User: The target is the bacterial enzyme D,D-heptose 1,7-bisphosphate phosphatase: MGLSFSEQRDSHTTSVVSGATNLVILDRDGVINRDSDAYIRSVAEFQPLPGSIEAIARLKRAGYRVAVATNQSGVGRGYFDSKALEAMHARLNELVSAQCQMPIDLIVYCPHRPEDHCDCRKPEPGLLLRIEAELKTSIANVPFIGDSIRDLQAARRVGARPILVRTGKGRAAETQLEQANLTSVPVFDDLAAAVADILSA

The starting binder is an antibody Fv: VH: QVQLVQSGAEVKKPGASVKVSCKAFGYTFTGPEIHWVRQAPGQGLEWVGWIEPDEGRTRYAQKFQGRVTMTRDTSISTAYMELSRLRSDDTAVYYCARVLSFKGVNGLAYWGQGTMVTVSS VL: DIQMTQSPSSVSASVGDRVTIACQASQSISNNLNWYQQRPGKAPQLLIYKASTLQSGVPSRFSGSGSGTDFTLTINSLQPEDFATYYCQQHKFSLYTFGGGTKLEIK

Co-folded model of the target and the binder:
């Protein structure tokens, strides 16, 4: 049976470390797919970045669960709806499954605008906490790979391990790490490079 | 209480650029979109584009794509519209406007006073 | 792009009249349609959003109807302050398009 976080190191010496090594959390836009100034509003606009699908497939083949946490304020603004998001996420899973016969384990999103003051729009931790609850596993020290300061902040608030990529908004975010007290965060050129590092540890 | 205050009138020559500012008061600037709408003398309203100030995402009318840039400075609650390679038919009053800001509601409820931009040789 | 066609381009009417202004979209926009009033020399004012919902402070003599491609603005019992230009505006797909406007003049 698939073991939830309840798999312990008792019989396999698989501590909380095995739980941490079993999950990677990803931002979507600018990490998995090309970001857009005008939102990604349909399957046609959803364009994976070079190497991103393969990187996810590598994680899955190595035994990781993969979750996605994404801010999608275009929904709250009325520019597309949850059905359009579901279609994009079905396409993403189609691409991942074509490479490794396994889907992304969970995709959670925040549909709110900043002025809605919700608990889930990053840097608020609600999306990460939802992943923890739904996958029934600790997210302490779990990699969260993002392209913006607010991704890294959300990770820090819950004790996850922030990682920055330079795709999307990541080069701009890199210049702000010191001001945000995030200088210890590892930085990679793209998702593939970040995944290679995770898998080499 | 919500108030949008725009920069003053501009006179420009063809080929130049203009940058109009829109300072926001009375609400949290980083939430609702700011739209730019222009009106040539005696003509109707023409949508130029929008910027959402939180992430700086933009959308422009096709007619202005490649000539307009919308930016913002969140530290001073100000949105900007820059229009380049000006022509005489860019002469218009340029308005900034803020959306009503309910889920799925995008009515332009709050308007600046307008900025006259005149393009003449 | 979605084109918005307003008709008529102008209308003359008397105080107390019922006036109807039409707006047609080149493709379905569901209820993503707003109406604005603009008095001479003033910025536009939002009257109606979501095709039929009155903005706060707008008198009940204004009403909007329609869905899809065909929309109307109705002013019941026209008042002197209603002589202005009216614009419809669609906002589907995060693109915004105004109609050409309808000038309402006193007869």

Where do they meet?

Expert: The antibody sits mostly on target loops. The site is rich in arginine (Arg41, Arg77, Arg113, Arg121 and Arg150), with two tyrosines, Tyr39 and Tyr79, and acidic spots at Asp35, Asp37 and Glu115. All three heavy-chain CDRs and CDR-L3 take part.

All structures here are predicted, and each replacement's effect is inferred from the modelled interface rather than measured. Antibody residues are marked heavy or light and numbered sequentially along each chain. Each variant is compared with the parent, the best design so far.

User: What does heavy Ser101Gln do?

Expert: Heavy Ser101, in CDR-H3, hydrogen-bonds to target Glu115 and, through its backbone, to target Arg113. The replacement is predicted to weaken binding greatly. The variant cannot be placed reliably on the target, so its contacts are unknown. Glutamine may be too long for a spot where serine bonds at close range.

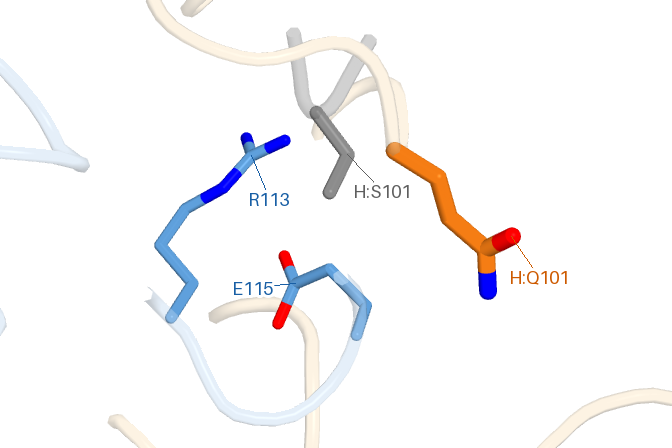
Heavy Ser101Gln with target Arg113 and Glu115, showing the old side chain in gray, the new one in orange and target residues in blue. Throughout, dashed lines are the polar contacts of just the one model drawn; the discussion ignores those that don't recur across predictions.

User: What about heavy Arg57His with heavy Asn106Asp?

Expert: Heavy Arg57, in CDR-H2, forms a salt bridge with target Asp35, bonds to the backbone of target Ser36 and rests against target Asp37 and Tyr39. Heavy Asn106, in CDR-H3, bonds to the backbone of target Arg77. This variant is predicted to bind far worse, and no dependable arrangement emerges. Histidine, shorter and mostly neutral, probably gives up the salt bridge, while aspartate lacks asparagine's hydrogen-bond donor. Either could be responsible.

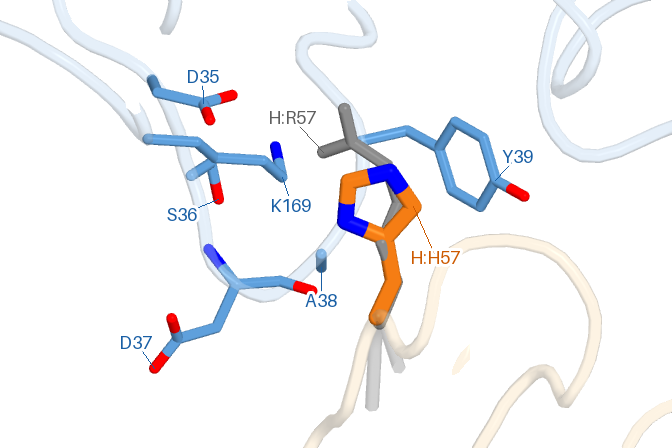
Heavy Arg57His with target Asp35 through Tyr39 and Lys169.

User: And heavy Glu55Asp?

Expert: Heavy Glu55, in CDR-H2, only grazes target Ser73, Arg121, Arg150 and Lys169. The replacement is expected to reduce affinity sharply, and it leaves the docking uncertain. Since the charge is unchanged, reach toward those basic residues may matter, though such faint contacts do not explain so large a loss.

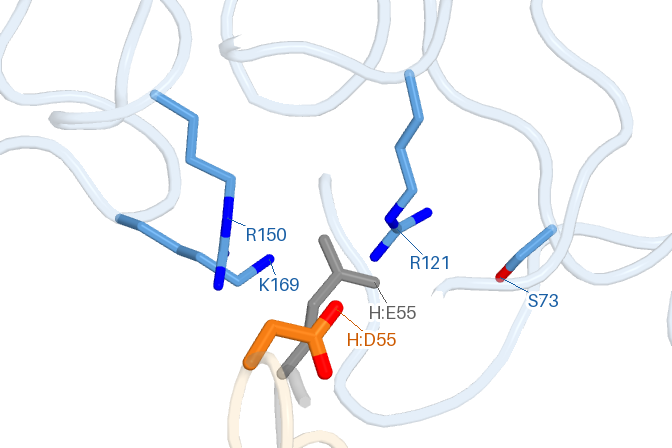
Heavy Glu55Asp with target Ser73, Arg121, Arg150 and Lys169.

User: How does light Phe93Trp fare?

Expert: Light Phe93, in CDR-L3, makes a backbone hydrogen bond to target Arg41. With tryptophan, the antibody is predicted to bind worse. The modelled complex is too uncertain to show new contacts, but the larger ring may fit this loop poorly.

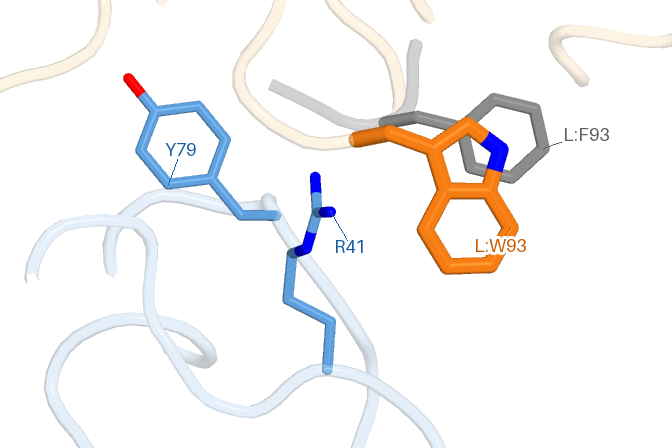
Light Phe93Trp with target Arg41 and Tyr79.

User: What happens with light Ser94Asp?

Expert: Light Ser94, next along CDR-L3, hydrogen-bonds to target Arg41 and lies against target Tyr79. Aspartate is predicted to strengthen binding, and this variant becomes the parent. Light Asp94 touches both residues and forms a salt bridge with the arginine. Turning a neutral hydrogen bond into a charge pair is the likely benefit. Elsewhere, light Phe93 loses its backbone bond, while heavy Arg57 gains packing and a hydrogen bond with target Ala38.

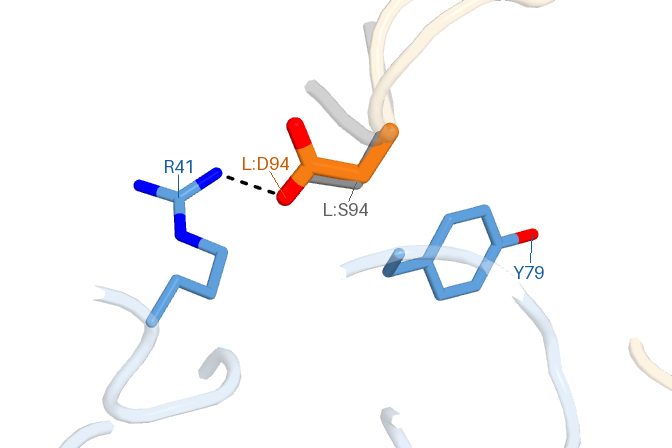
Light Ser94Asp with target Arg41 and Tyr79.

User: What about heavy Trp50Phe together with heavy Thr58Gln?

Expert: Both are in CDR-H2. Heavy Trp50 sits against target Tyr39 and Tyr79, and heavy Thr58 bonds backbone to backbone with target Asp37. The pair is expected to enhance affinity, so both are carried forward. The new residues keep those same contacts. Packing is gained between heavy Arg59 and target Ala38, heavy Asn106 and target Tyr79, and light Phe93 and target Arg41, although heavy Arg57 leaves target Asp37. A smaller ring may let the loops settle closer, but neither replacement can be credited alone.

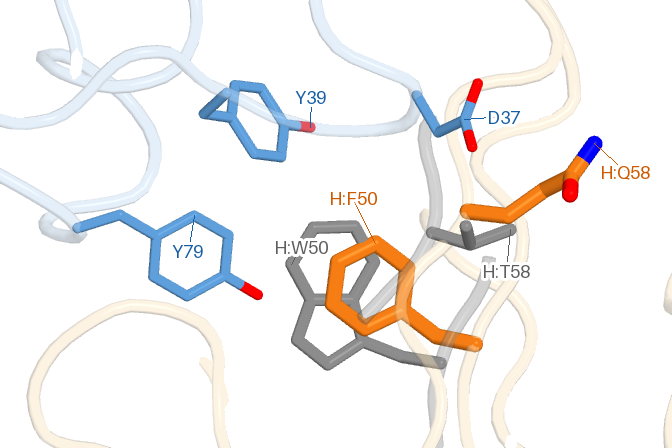
Heavy Trp50Phe and heavy Thr58Gln with target Asp37, Tyr39 and Tyr79.

User: And heavy Glu52Asp with light Leu95Lys?

Expert: In this parent, heavy Glu52 in CDR-H2 only brushes target Tyr39, Arg77 and Pro114, and light Leu95 in CDR-L3 just reaches target Arg41. The variant is predicted to bind much worse. Heavy Asp52 gains a hydrogen bond to target Tyr39 and a salt bridge with target Arg77, while light Lys95 finds no lasting partner. Heavy Asn106, light Phe93 and light Asp94 lose packing against target Tyr79, Arg41 and Tyr39, respectively. A positive charge near target Arg41 may unsettle CDR-L3, though the two replacements' effects cannot be separated.

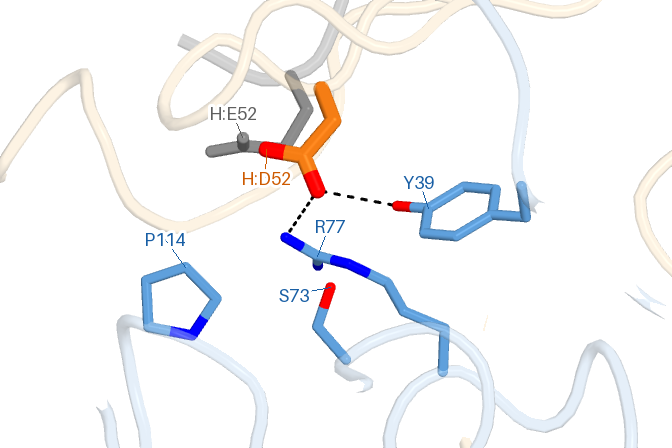
Heavy Glu52Asp with target Tyr39, Ser73, Arg77 and Pro114.

User: What does heavy Gly31Asp do?

Expert: Heavy Gly31, in CDR-H1, bonds through its backbone to target Arg77. Aspartate here is expected to reduce affinity greatly. It keeps that bond, touches target Pro114 and Glu115, and hydrogen-bonds to target His117, but heavy Ser101 loses its backbone bond to target Arg113. Placing an acid beside target Glu115 may cost more than the added contacts return.

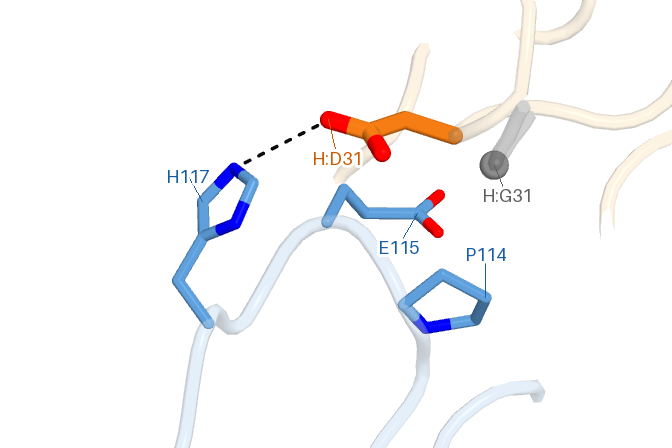
Heavy Gly31Asp with target Pro114, Glu115 and His117.

User: How about heavy Asp54Thr plus heavy Leu100Glu?

Expert: Heavy Asp54, in CDR-H2, forms salt bridges with target Arg121 and Arg150, bonds to the latter through its backbone and leans on target Pro114. Heavy Leu100, in CDR-H3, has only glancing contact with target Arg113. Together the replacements are predicted to weaken binding severely, leaving no trustworthy placement. Threonine cannot supply the charge for those salt bridges, a plausible cause, but losing the leucine may also contribute.

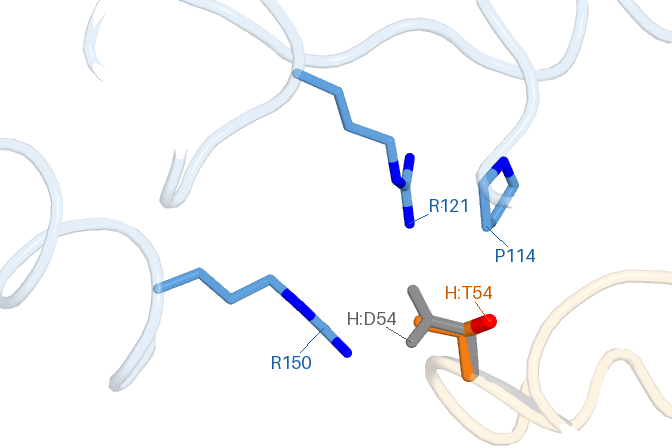
Heavy Asp54Thr, with the variant laid onto the parent's pose beside target Pro114, Arg121 and Arg150.

User: What about heavy Arg57Ile?

Expert: Heavy Arg57 now pairs with target Asp35, bonds to the backbone of target Ala38 and lies along target Ala38 and Tyr39. It also sits near the like charge of target Lys169. The isoleucine variant is predicted to bind far worse, and its position on the target is unresolved. As the histidine variant suggests too, arginine's reach and salt bridge seem to outweigh any repulsion.

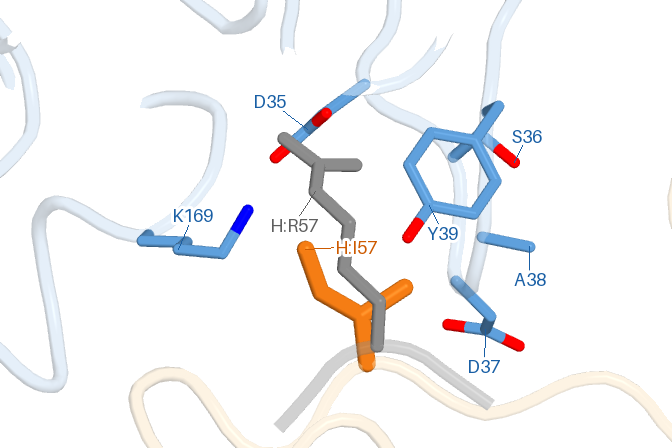
Heavy Arg57Ile, with the variant laid onto the parent's pose beside target Asp35 through Tyr39 and Lys169.

User: And heavy Leu100Gly?

Expert: Heavy Leu100 still only skims target Arg113. Removing its side chain is expected to reduce affinity steeply. The glycine makes no consistent target contact, and the antibody shifts. Heavy Asp54 loses its backbone bond to target Arg150, and heavy Arg57 and Arg59 lose their packing against target Ala38. Leucine probably supports the shape of CDR-H3, which a flexible glycine would loosen.

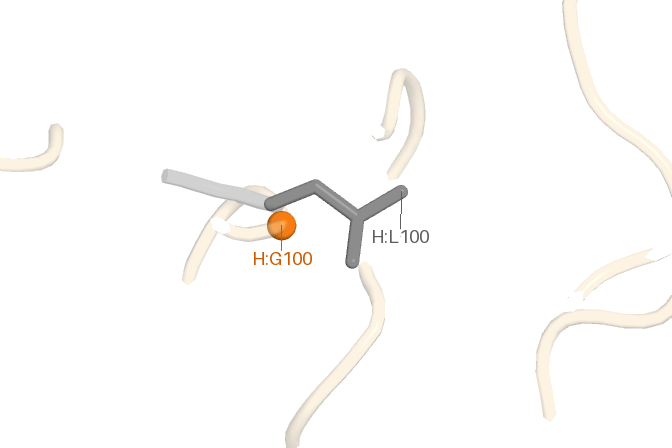
Heavy Leu100Gly, with the parent laid onto the variant's pose and no target residue close enough to draw.

User: What does heavy Phe102Gly do?

Expert: Heavy Phe102, also in CDR-H3, has marginal contact with target Arg113 in this parent. The variant is predicted to bind about as well, and the parent stays. The glycine makes a backbone bond to target Arg113 as heavy Ser101 loses its own. That looks like an even trade, with the ring contributing little.

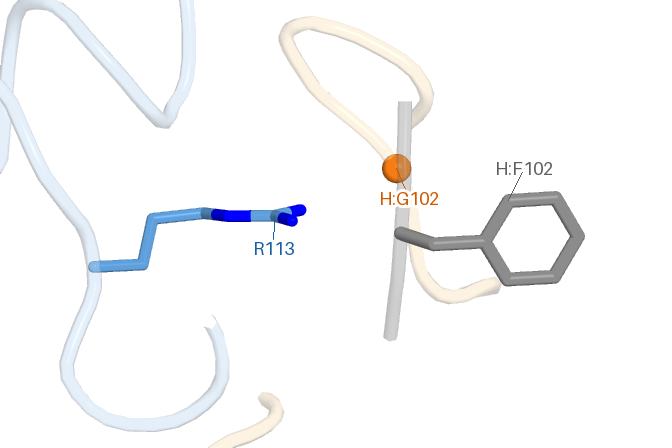
Heavy Phe102Gly with target Arg113.

User: How does heavy Gln58Phe fare?

Expert: Heavy Gln58 holds the backbone-to-backbone bond between CDR-H2 and target Asp37. Phenylalanine is predicted to strengthen binding, making this variant the parent. The bond remains, heavy Phe58 now also presses against target Asp37, and heavy Arg59 gains a hydrogen bond to the backbone of target Tyr39. The backbone bond survives with threonine, glutamine and phenylalanine, so the side chain appears free to add packing.

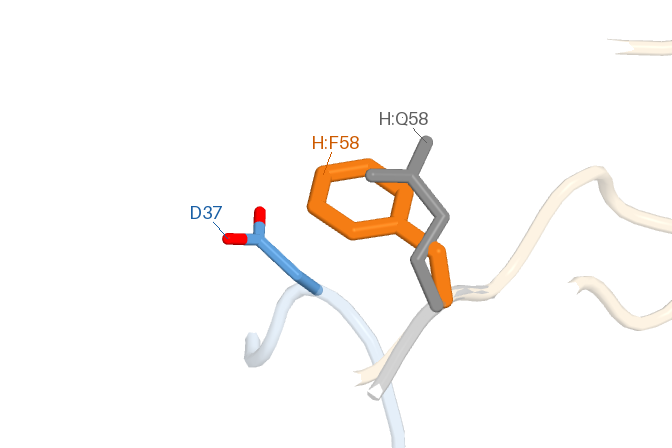
Heavy Gln58Phe with target Asp37.

User: What does heavy Gly31Asp do on this parent?

Expert: Heavy Gly31 still makes its backbone bond to target Arg77. Again the replacement is predicted to weaken binding greatly. The aspartate keeps the bond and touches target Glu115, while heavy Asn106 loses its packing against target Tyr79. Both variants with this aspartate put it against target Glu115, which supports charge repulsion as the explanation.

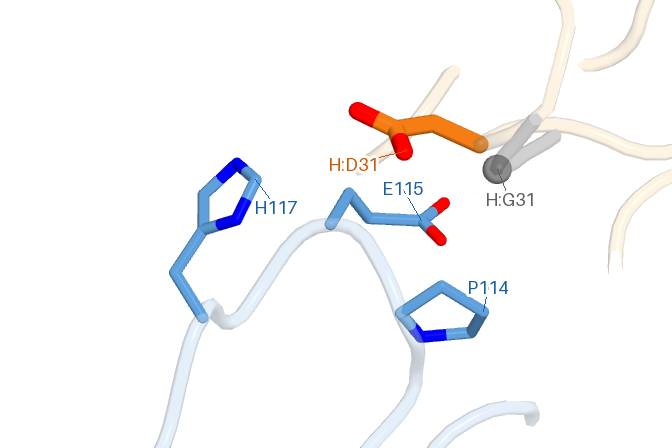
Heavy Gly31Asp with target Pro114, Glu115 and His117.

User: Which design is best overall?

Expert: The one carrying light Ser94Asp, heavy Trp50Phe and heavy Thr58Phe, the last reached by way of glutamine. It is predicted to bind far better than the start, with a confidently modelled interface.

Its sequence is: VH: QVQLVQSGAEVKKPGASVKVSCKAFGYTFTGPEIHWVRQAPGQGLEWVGFIEPDEGRFRYAQKFQGRVTMTRDTSISTAYMELSRLRSDDTAVYYCARVLSFKGVNGLAYWGQGTMVTVSS VL: DIQMTQSPSSVSASVGDRVTIACQASQSISNNLNWYQQRPGKAPQLLIYKASTLQSGVPSRFSGSGSGTDFTLTINSLQPEDFATYYCQQHKFDLYTFGGGTKLEIK

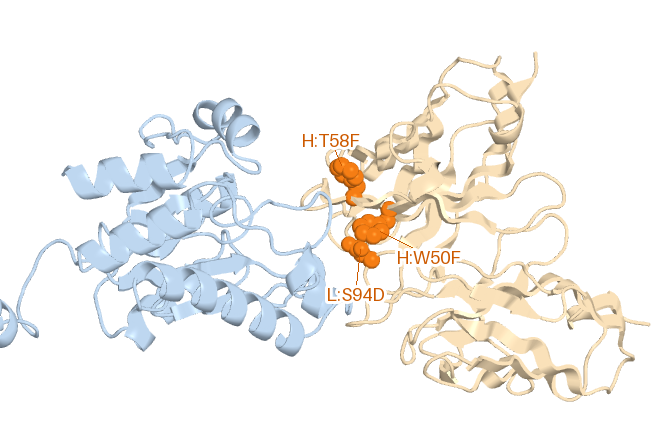
The whole final complex, with the target in pale blue, the antibody in pale orange and side chains that differ from the start as orange spheres.

User: What does this target want from a binder?

Expert: The predictions favor acids facing the target's arginines: light Asp94 at target Arg41, heavy Glu33 at target Arg77, and heavy Asp54 and Glu55 at target Arg121 and Arg150. The target's acidic Asp35 calls for the opposite, the long, positive heavy Arg57.

They also favor aromatic packing, with heavy Phe50 against target Tyr39, heavy Phe58 against target Asp37 and light Tyr96 against target Tyr79. Small residues supply backbone bonds: heavy Gly31, Ser101 and Gly104 meet target Arg77, Arg113 and Gly76, respectively.

They disfavor an acid at heavy position 31, glutamine at heavy position 101, tryptophan at light position 93, and the combination of heavy Glu52Asp with light Leu95Lys. Sparse contact is a poor guide to what can change. The ring of heavy Phe102 appears dispensable, yet shortening heavy Glu55 or stripping the side chain from heavy Leu100 is predicted to weaken binding greatly.